# Designing an antibody against Tritrichomonas foetus thioredoxin

The target is thioredoxin from Tritrichomonas foetus: MNLDNFIDFNENKEKITEKIKSTNGLVVVDFMSPTCSDCRRLAAGLPSVVKAHPDVLFLAVDVSKVETARDDWDIQHIPDVRFYKGSAEHIATIVEGLANQVEEKIRELK

The starting antibody Fv, numbered sequentially along each chain: VH: EVQLQQSGAEIVRSGASVKLSCAASGFDLSFVIMHWVKQRPEQGLEWIGWISSFFRMKAYAPKFQGKATMTADTSSNTAYLQLSRLTSEDTAVYFCNGFMEDLSGDEFDYWGQGTTLTVSS VL: DVLMTQTPLSLPVSLGDQASISCRSSQSVQGRFGLIYLEWYLQKPGQSPKLLIYKASDRYSGVPDRFSGSGSGTDFTLKISRVEAEDLGVYYCFQDFGIPFTFGGGTKLEIK

Computed backbone of the complex, before any changes:
Amino acid sequence: MNLDNFIDFNENKEKITEKIKSTNGLVVVDFMSPTCSDCRRLAAGLPSVVKAHPDVLFLAVDVSKVETARDDWDIQHIPDVRFYKGSAEHIATIVEGLANQVEEKIRELK
Amino acid sequence: EVQLQQSGAEIVRSGASVKLSCAASGFDLSFVIMHWVKQRPEQGLEWIGWISSFFRMKAYAPKFQGKATMTADTSSNTAYLQLSRLTSEDTAVYFCNGFMEDLSGDEFDYWGQGTTLTVSS
Amino acid sequence: DVLMTQTPLSLPVSLGDQASISCRSSQSVQGRFGLIYLEWYLQKPGQSPKLLIYKASDRYSGVPDRFSGSGSGTDFTLKISRVEAEDLGVYYCFQDFGIPFTFGGGTKLEIK
Repeated sequence: MNLDNFIDFNENKEKITEKIKSTNGLVVVDFMSPTCSDCRRLAAGLPSVVKAHPDVLFLAVDVSKVETARDDWDIQHIPDVRFYKGSAEHIATIVEGLANQVEEKIRELK
Repeated sequence: EVQLQQSGAEIVRSGASVKLSCAASGFDLSFVIMHWVKQRPEQGLEWIGWISSFFRMKAYAPKFQGKATMTADTSSNTAYLQLSRLTSEDTAVYFCNGFMEDLSGDEFDYWGQGTTLTVSS
Repeated sequence: DVLMTQTPLSLPVSLGDQASISCRSSQSVQGRFGLIYLEWYLQKPGQSPKLLIYKASDRYSGVPDRFSGSGSGTDFTLKISRVEAEDLGVYYCFQDFGIPFTFGGGTKLEIK
């Protein structure tokens, strides 16, 4: 039903960075929008990944609702999935990928 | 058994609204991307939009902006399509379609049986 | 909008024949990393469409191997190596590369 490790986090860069730094463990940030076809494909598999990794925090950021996100994060293409662990600097990125690639990266980075 | 069960046929007067339902069983609606598709004999198949209750996101084909409203109720495991200000052009069969991928990347594609809507003058 | 053009509109066959259906998109439905946003559906009379092929060439679960899909970019083909009675109906190609997602006009596979 509701997964505690998945959060809509349509916030500015400062607040997203704060959330990353304050989280113990891996944080996965998904920059996407509802009108993006690649985002829909990722969205079809992402719920299963979230359920399989309850120890990973997932933040969803809708770039159509956070008008500054593309500039602040230098986003060229979506979905742009970024991986963080205790720092404001991402340790990996998957752009225009599918959920099984995200799941594989999580296993690698844990 | 995985199933999408759509509501029964409707006959509705021009100018009214209708709300069609698509009830999921054997899986959690929050794990799928739900599509709605319109079919008329002369026009073939038309995609209306998609909705995800998990992501609380939806997108419509431009043609259906303002005509269609998609919603989902996870507590009843049911998706809805509301059509407003009905005209004869809305007379059609409406399908729901659920799409998801598992952890291995295998795709799962489920279709409802369709609901026939007839708009009378 | 991405226009999907299917040919032929009607394809009369004898059982056991090979059938070939063409689908052409008005612009590429292939992503930057090679993923192809092209599906094939079969709709029998009075039924909903059923997925046959996704990603242009991948057979959906339970679909017999006499069905094969091929193509890239803008040109796609569905082949049936030996037509059986259960294969009769209307075939649609579908793109989910760009909103609005669009179907081809359909190809009716029917007995001569």

All structures and effects described here come from computer predictions, not from measurements.

## CDR-H1 and the neighbouring loops

What happens with heavy-chain D to E at position 28 and I to F at position 33, both in CDR-H1? The variant ranks better and becomes the running best. D28 only grazes target M1, whereas the longer E28 forms a salt bridge with target K51. F33 stays against target A43 and A44, whose small side chains may leave room for a ring. Either mutation could account for the gain.

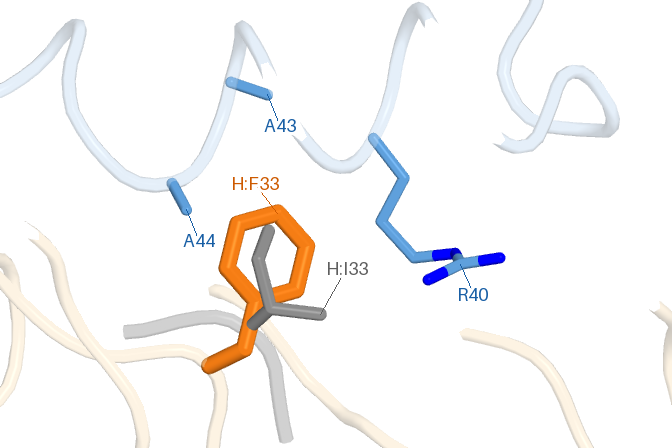
Heavy-chain I to F at position 33 beside target R40, A43 and A44, with the old side chain gray, the new one orange and target residues blue. The close-ups each come from a single predicted structure, whose polar contacts are dashed; only those that persist from model to model count as bonds in the text.

How does the design respond to heavy-chain M to E at position 57 (CDR-H2) and E to I at position 101 (CDR-H3)? Computed binding holds steady, and neither mutation is kept. Position 57 trades a nonpolar contact with target P34 for a salt bridge with target K65. I101 retains the backbone hydrogen bond to target A44 and also reaches target G45 and S48.

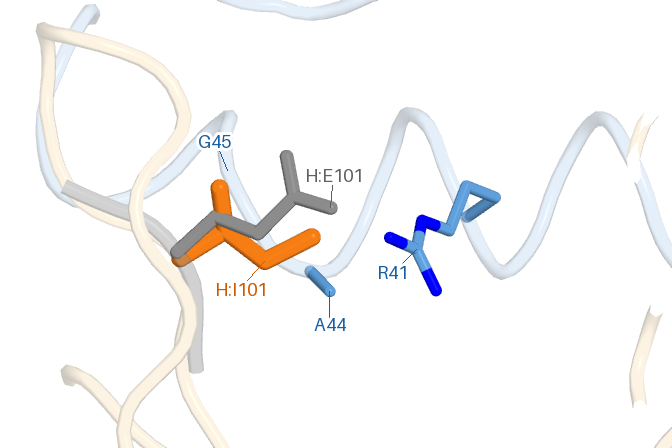
Heavy-chain E to I at position 101, with target R41, A44 and G45.

What if heavy-chain M to E at position 57 is paired with light-chain I to E at position 99 (CDR-L3)? The pair is predicted to be tolerated, leaving the running best unchanged. E57 largely gives up target P34. E99 forms a salt bridge with target R40 where isoleucine has no steady contact, but heavy-chain R56 loses its bridge to target D8, so these changes may cancel.

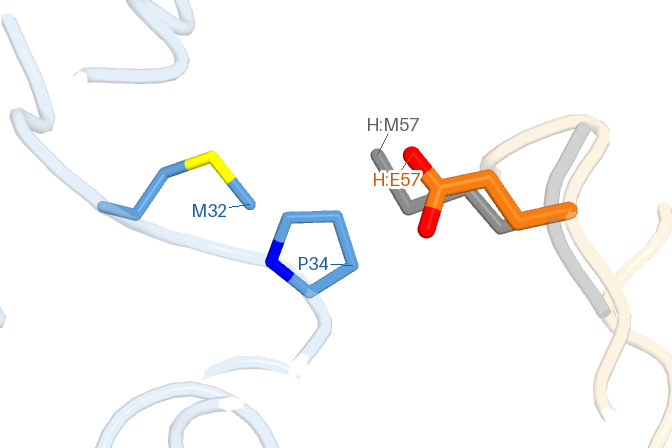
Heavy-chain M to E at position 57, with target M32 and P34.

## Around target residues 37 to 50

What comes of heavy-chain S to M at position 30 (CDR-H1) with light-chain Y to Q at position 37 (CDR-L1)? The variant is far less likely to bind, by the model, and is dropped. M30 touches target M1 just as serine does. Y37 hydrogen-bonds to target S37 and D38, but the shorter glutamine keeps only a contact with target R41. Those missing bonds are a plausible cause, though the E28 bridge to target K51 also goes.

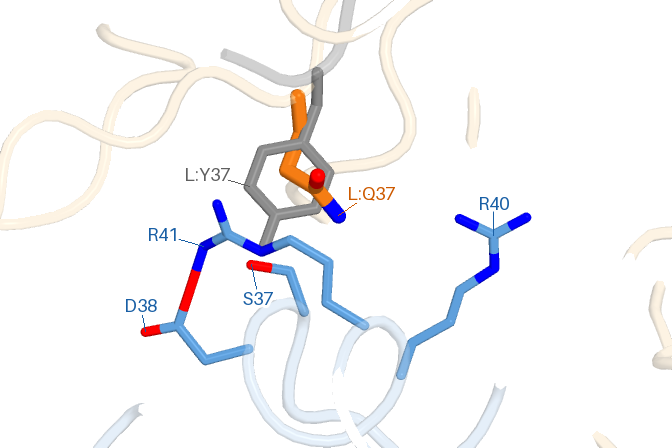
Light-chain Y to Q at position 37, with target S37, D38, R40 and R41.

How does heavy-chain F to M fare at both position 33 and position 54 (CDR-H2)? Computed binding goes down sharply, so both phenylalanines stay. M33 still meets target A43 and A44, and M54 still meets target F6, P47 and V50. These similar contacts explain little, although rigid rings may fill the nonpolar surfaces better than flexible chains.

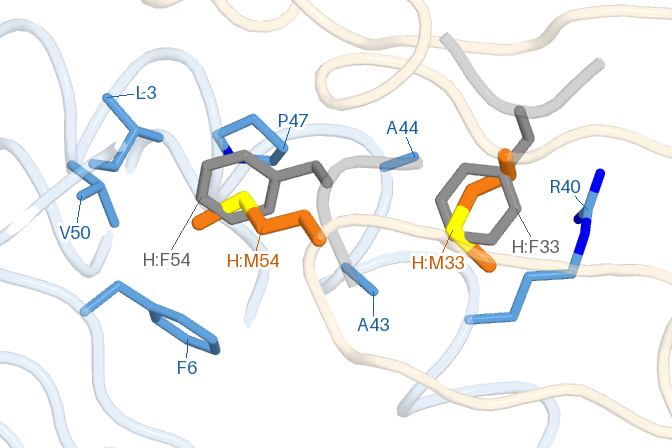
Heavy-chain F to M at positions 33 and 54, with target L3, F6, R40, A43, A44, P47 and V50.

What about heavy-chain F to L at position 55 (CDR-H2) with E to I at position 101? This variant is expected to be a stronger binder and becomes the running best. F55 touches target F6, A43, L46 and P47, while L55 keeps only A43. I101 preserves the backbone bond to target A44 and adds contact with target R41 and G45. A nonpolar branch may suit this helix surface, but the same mutation brings no gain alongside E57, so the credit belongs to the pair.

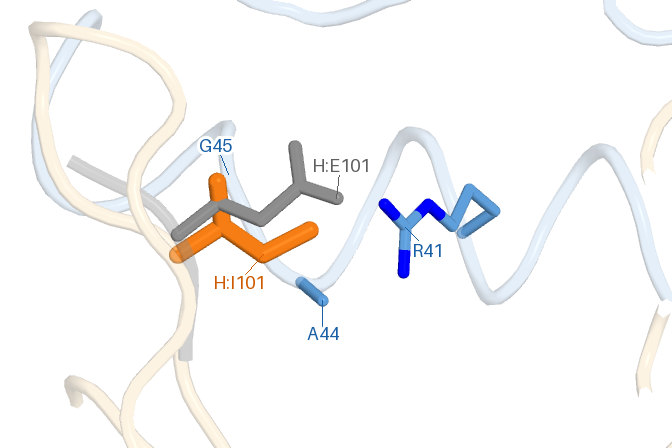
Heavy-chain E to I at position 101, shown beside target R41, A44 and G45.

## Charged contacts and nearby nonpolar surfaces

What follows from heavy-chain R to K at position 56 (CDR-H2) and light-chain K to L at position 55 (CDR-L2)? The variant ranks about the same and is not kept. R56 forms a salt bridge with target D8, which the shorter lysine hardly reaches. Light-chain L55 rests against target R41, removing a positive charge from beside another. That relief may offset the lost bridge.

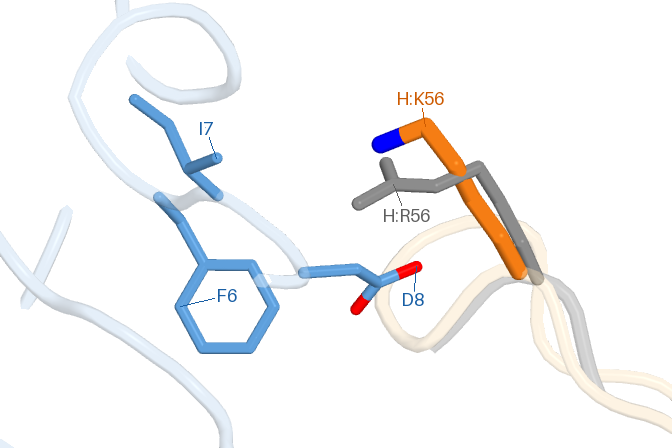
Heavy-chain R to K at position 56, with target F6, I7 and D8.

And heavy-chain R to D at position 56, together with L to F at position 103 (CDR-H3)? The combination is predicted to be damaging and is set aside. The salt bridge with target D8 gives way to neighbouring negative charges, which probably repel. F103 keeps leucine's contacts with target S48, A52 and E103 but loses V49, so it may share the blame.

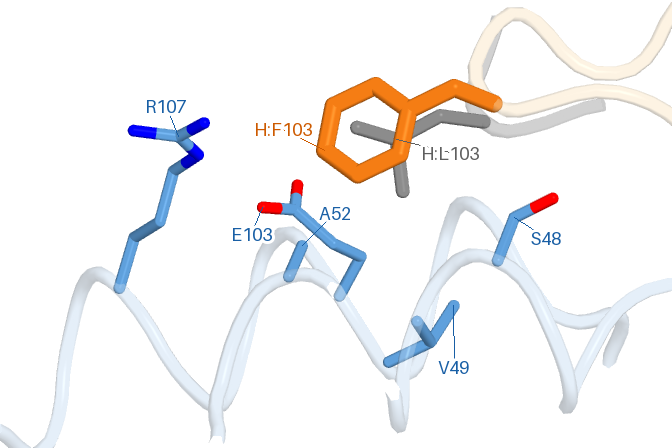
Heavy-chain L to F at position 103, with target S48, V49, A52, E103 and R107.

What does F to L do at both heavy-chain position 33 and light-chain position 33 (CDR-L1)? The variant ranks worse, and the running best stands. Heavy-chain L33 touches the same target residues as the ring: R40, A43 and A44. Light-chain F33 lies against target E96, while leucine only brushes V95 and E96. Smaller side chains may cover either site less well.

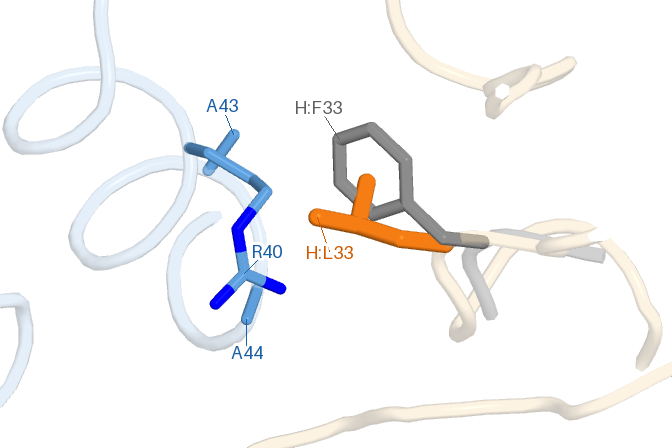
Heavy-chain F to L at position 33, with target R40, A43 and A44.

## CDR-L1 and CDR-H2

How do light-chain R to Y at position 32 and Y to D at position 37, both in CDR-L1, perform? By the model, binding is about as likely as before, and neither is adopted. Y32 stays against target H77 but loses arginine's hydrogen bond to it and the salt bridge with target E96. D37 gives up target D38, yet hydrogen-bonds to target S37 and forms a salt bridge with target R41. That charge pairing may compensate in a way neutral glutamine cannot.

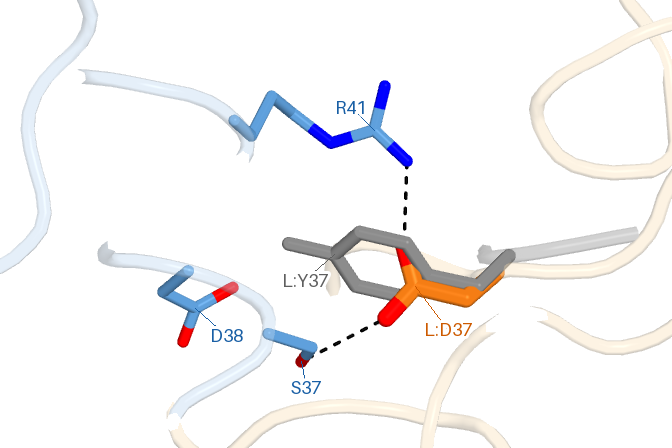
Light-chain Y to D at position 37, with target S37, D38 and R41.

Where do heavy-chain F to M at position 54 and light-chain Y to N at position 37 lead? The model expects a much weaker binder, which is discarded. M54 remains on the nonpolar patch but loses target V50. N37 loses tyrosine's hydrogen bonds and scarcely meets target S37, with no charge to attract target R41. Both positions also feature in earlier large declines, so either could be responsible.

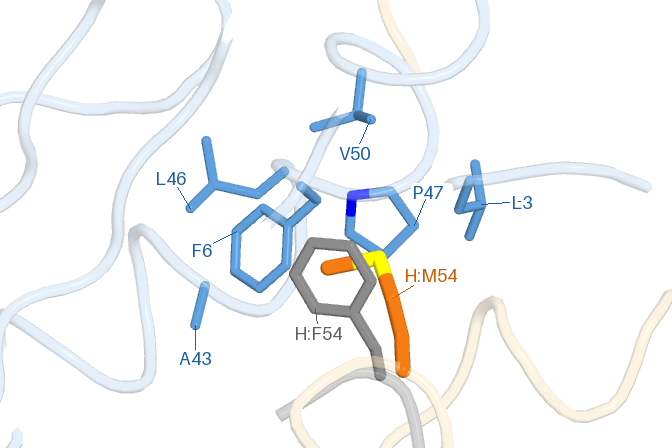
Heavy-chain F to M at position 54, with target L3, F6, A43, L46, P47 and V50.

What is the effect of heavy-chain F to Y at position 54 with I to T at position 101? Computed binding goes down, and both mutations are left behind. Y54 keeps phenylalanine's contacts but brings a hydroxyl to a nonpolar patch. T101 retains the backbone bond to target A44 and hydrogen-bonds to target G45, but loses isoleucine's close nonpolar contacts. Added polarity may be costly at either site.

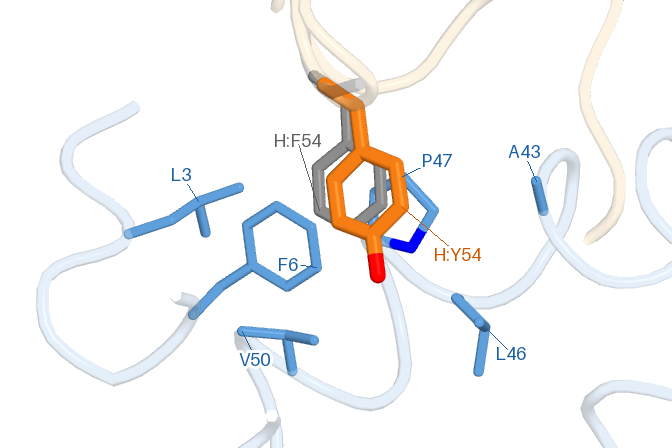
Heavy-chain F to Y at position 54, with target L3, F6, A43, L46, P47 and V50.

## Side chains flanking the target's helices

How does heavy-chain F to Y at position 31 (CDR-H1) combine with light-chain F to L at position 101 (CDR-L3)? The ranking is essentially unchanged, as is the running best. Y31 keeps target M1, P47 and S48 but loses K51. L101 mostly withdraws from target R40, while light-chain D96 gains a salt bridge with that arginine, perhaps making up the difference.

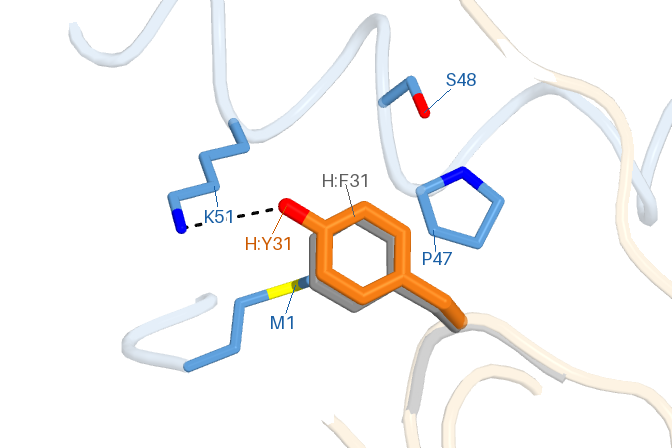
Heavy-chain F to Y at position 31, with target M1, P47, S48 and K51.

What results from heavy-chain L to Q at position 55 and light-chain K to D at position 55? The pair is predicted to be tolerated but is not carried forward. Q55 touches target A43 as leucine does. D55 turns a like-charge encounter with target R41 into a salt bridge, but heavy-chain I101 and E107 lose their close contact with that arginine, possibly cancelling the benefit.

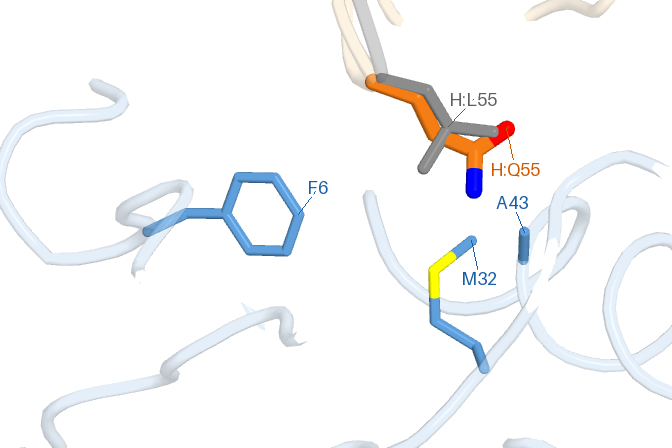
Heavy-chain L to Q at position 55, with target F6, M32 and A43.

## The whole interface

The overall best carries four heavy-chain mutations: D to E at position 28, I to F at position 33, F to L at position 55 and E to I at position 101. It ranks far better than the start, and its interface is predicted with confidence.

Its sequence is: VH: EVQLQQSGAEIVRSGASVKLSCAASGFELSFVFMHWVKQRPEQGLEWIGWISSFLRMKAYAPKFQGKATMTADTSSNTAYLQLSRLTSEDTAVYFCNGFMIDLSGDEFDYWGQGTTLTVSS VL: DVLMTQTPLSLPVSLGDQASISCRSSQSVQGRFGLIYLEWYLQKPGQSPKLLIYKASDRYSGVPDRFSGSGSGTDFTLKISRVEAEDLGVYYCFQDFGIPFTFGGGTKLEIK

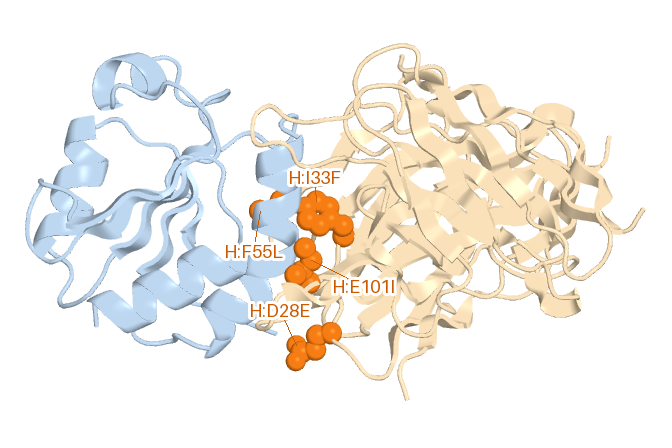
The final complex, with the target pale blue, the binder pale orange and side chains that differ from the start as orange spheres.

Because the mutations come in pairs, preferences at single positions are inferences. The predictions favor nonpolar cover along the target's helix surface: heavy-chain F33 over target A43 and A44, I101 beside A44 and G45, and L103 near V49. They favor heavy-chain F54 on the patch formed by target L3, F6, L46, P47 and V50, while heavy-chain position 55 accepts leucine or glutamine.

Among polar contacts, the predictions favor light-chain Y37 bonding to target S37 and D38, with aspartate a possible alternative that pairs with R41. They also favor keeping heavy-chain E28 near target M1 and a positive side chain at heavy-chain position 56, facing target D8. Extra salt bridges to target R40 or R41 bring no net predicted gain in these pairings.

The choices the predictions disfavor are glutamine or asparagine at light-chain position 37, methionine at heavy-chain position 54 and, less certainly, smaller side chains at heavy-chain position 33, added hydroxyls at heavy-chain positions 54 and 101, and a negative charge facing target D8.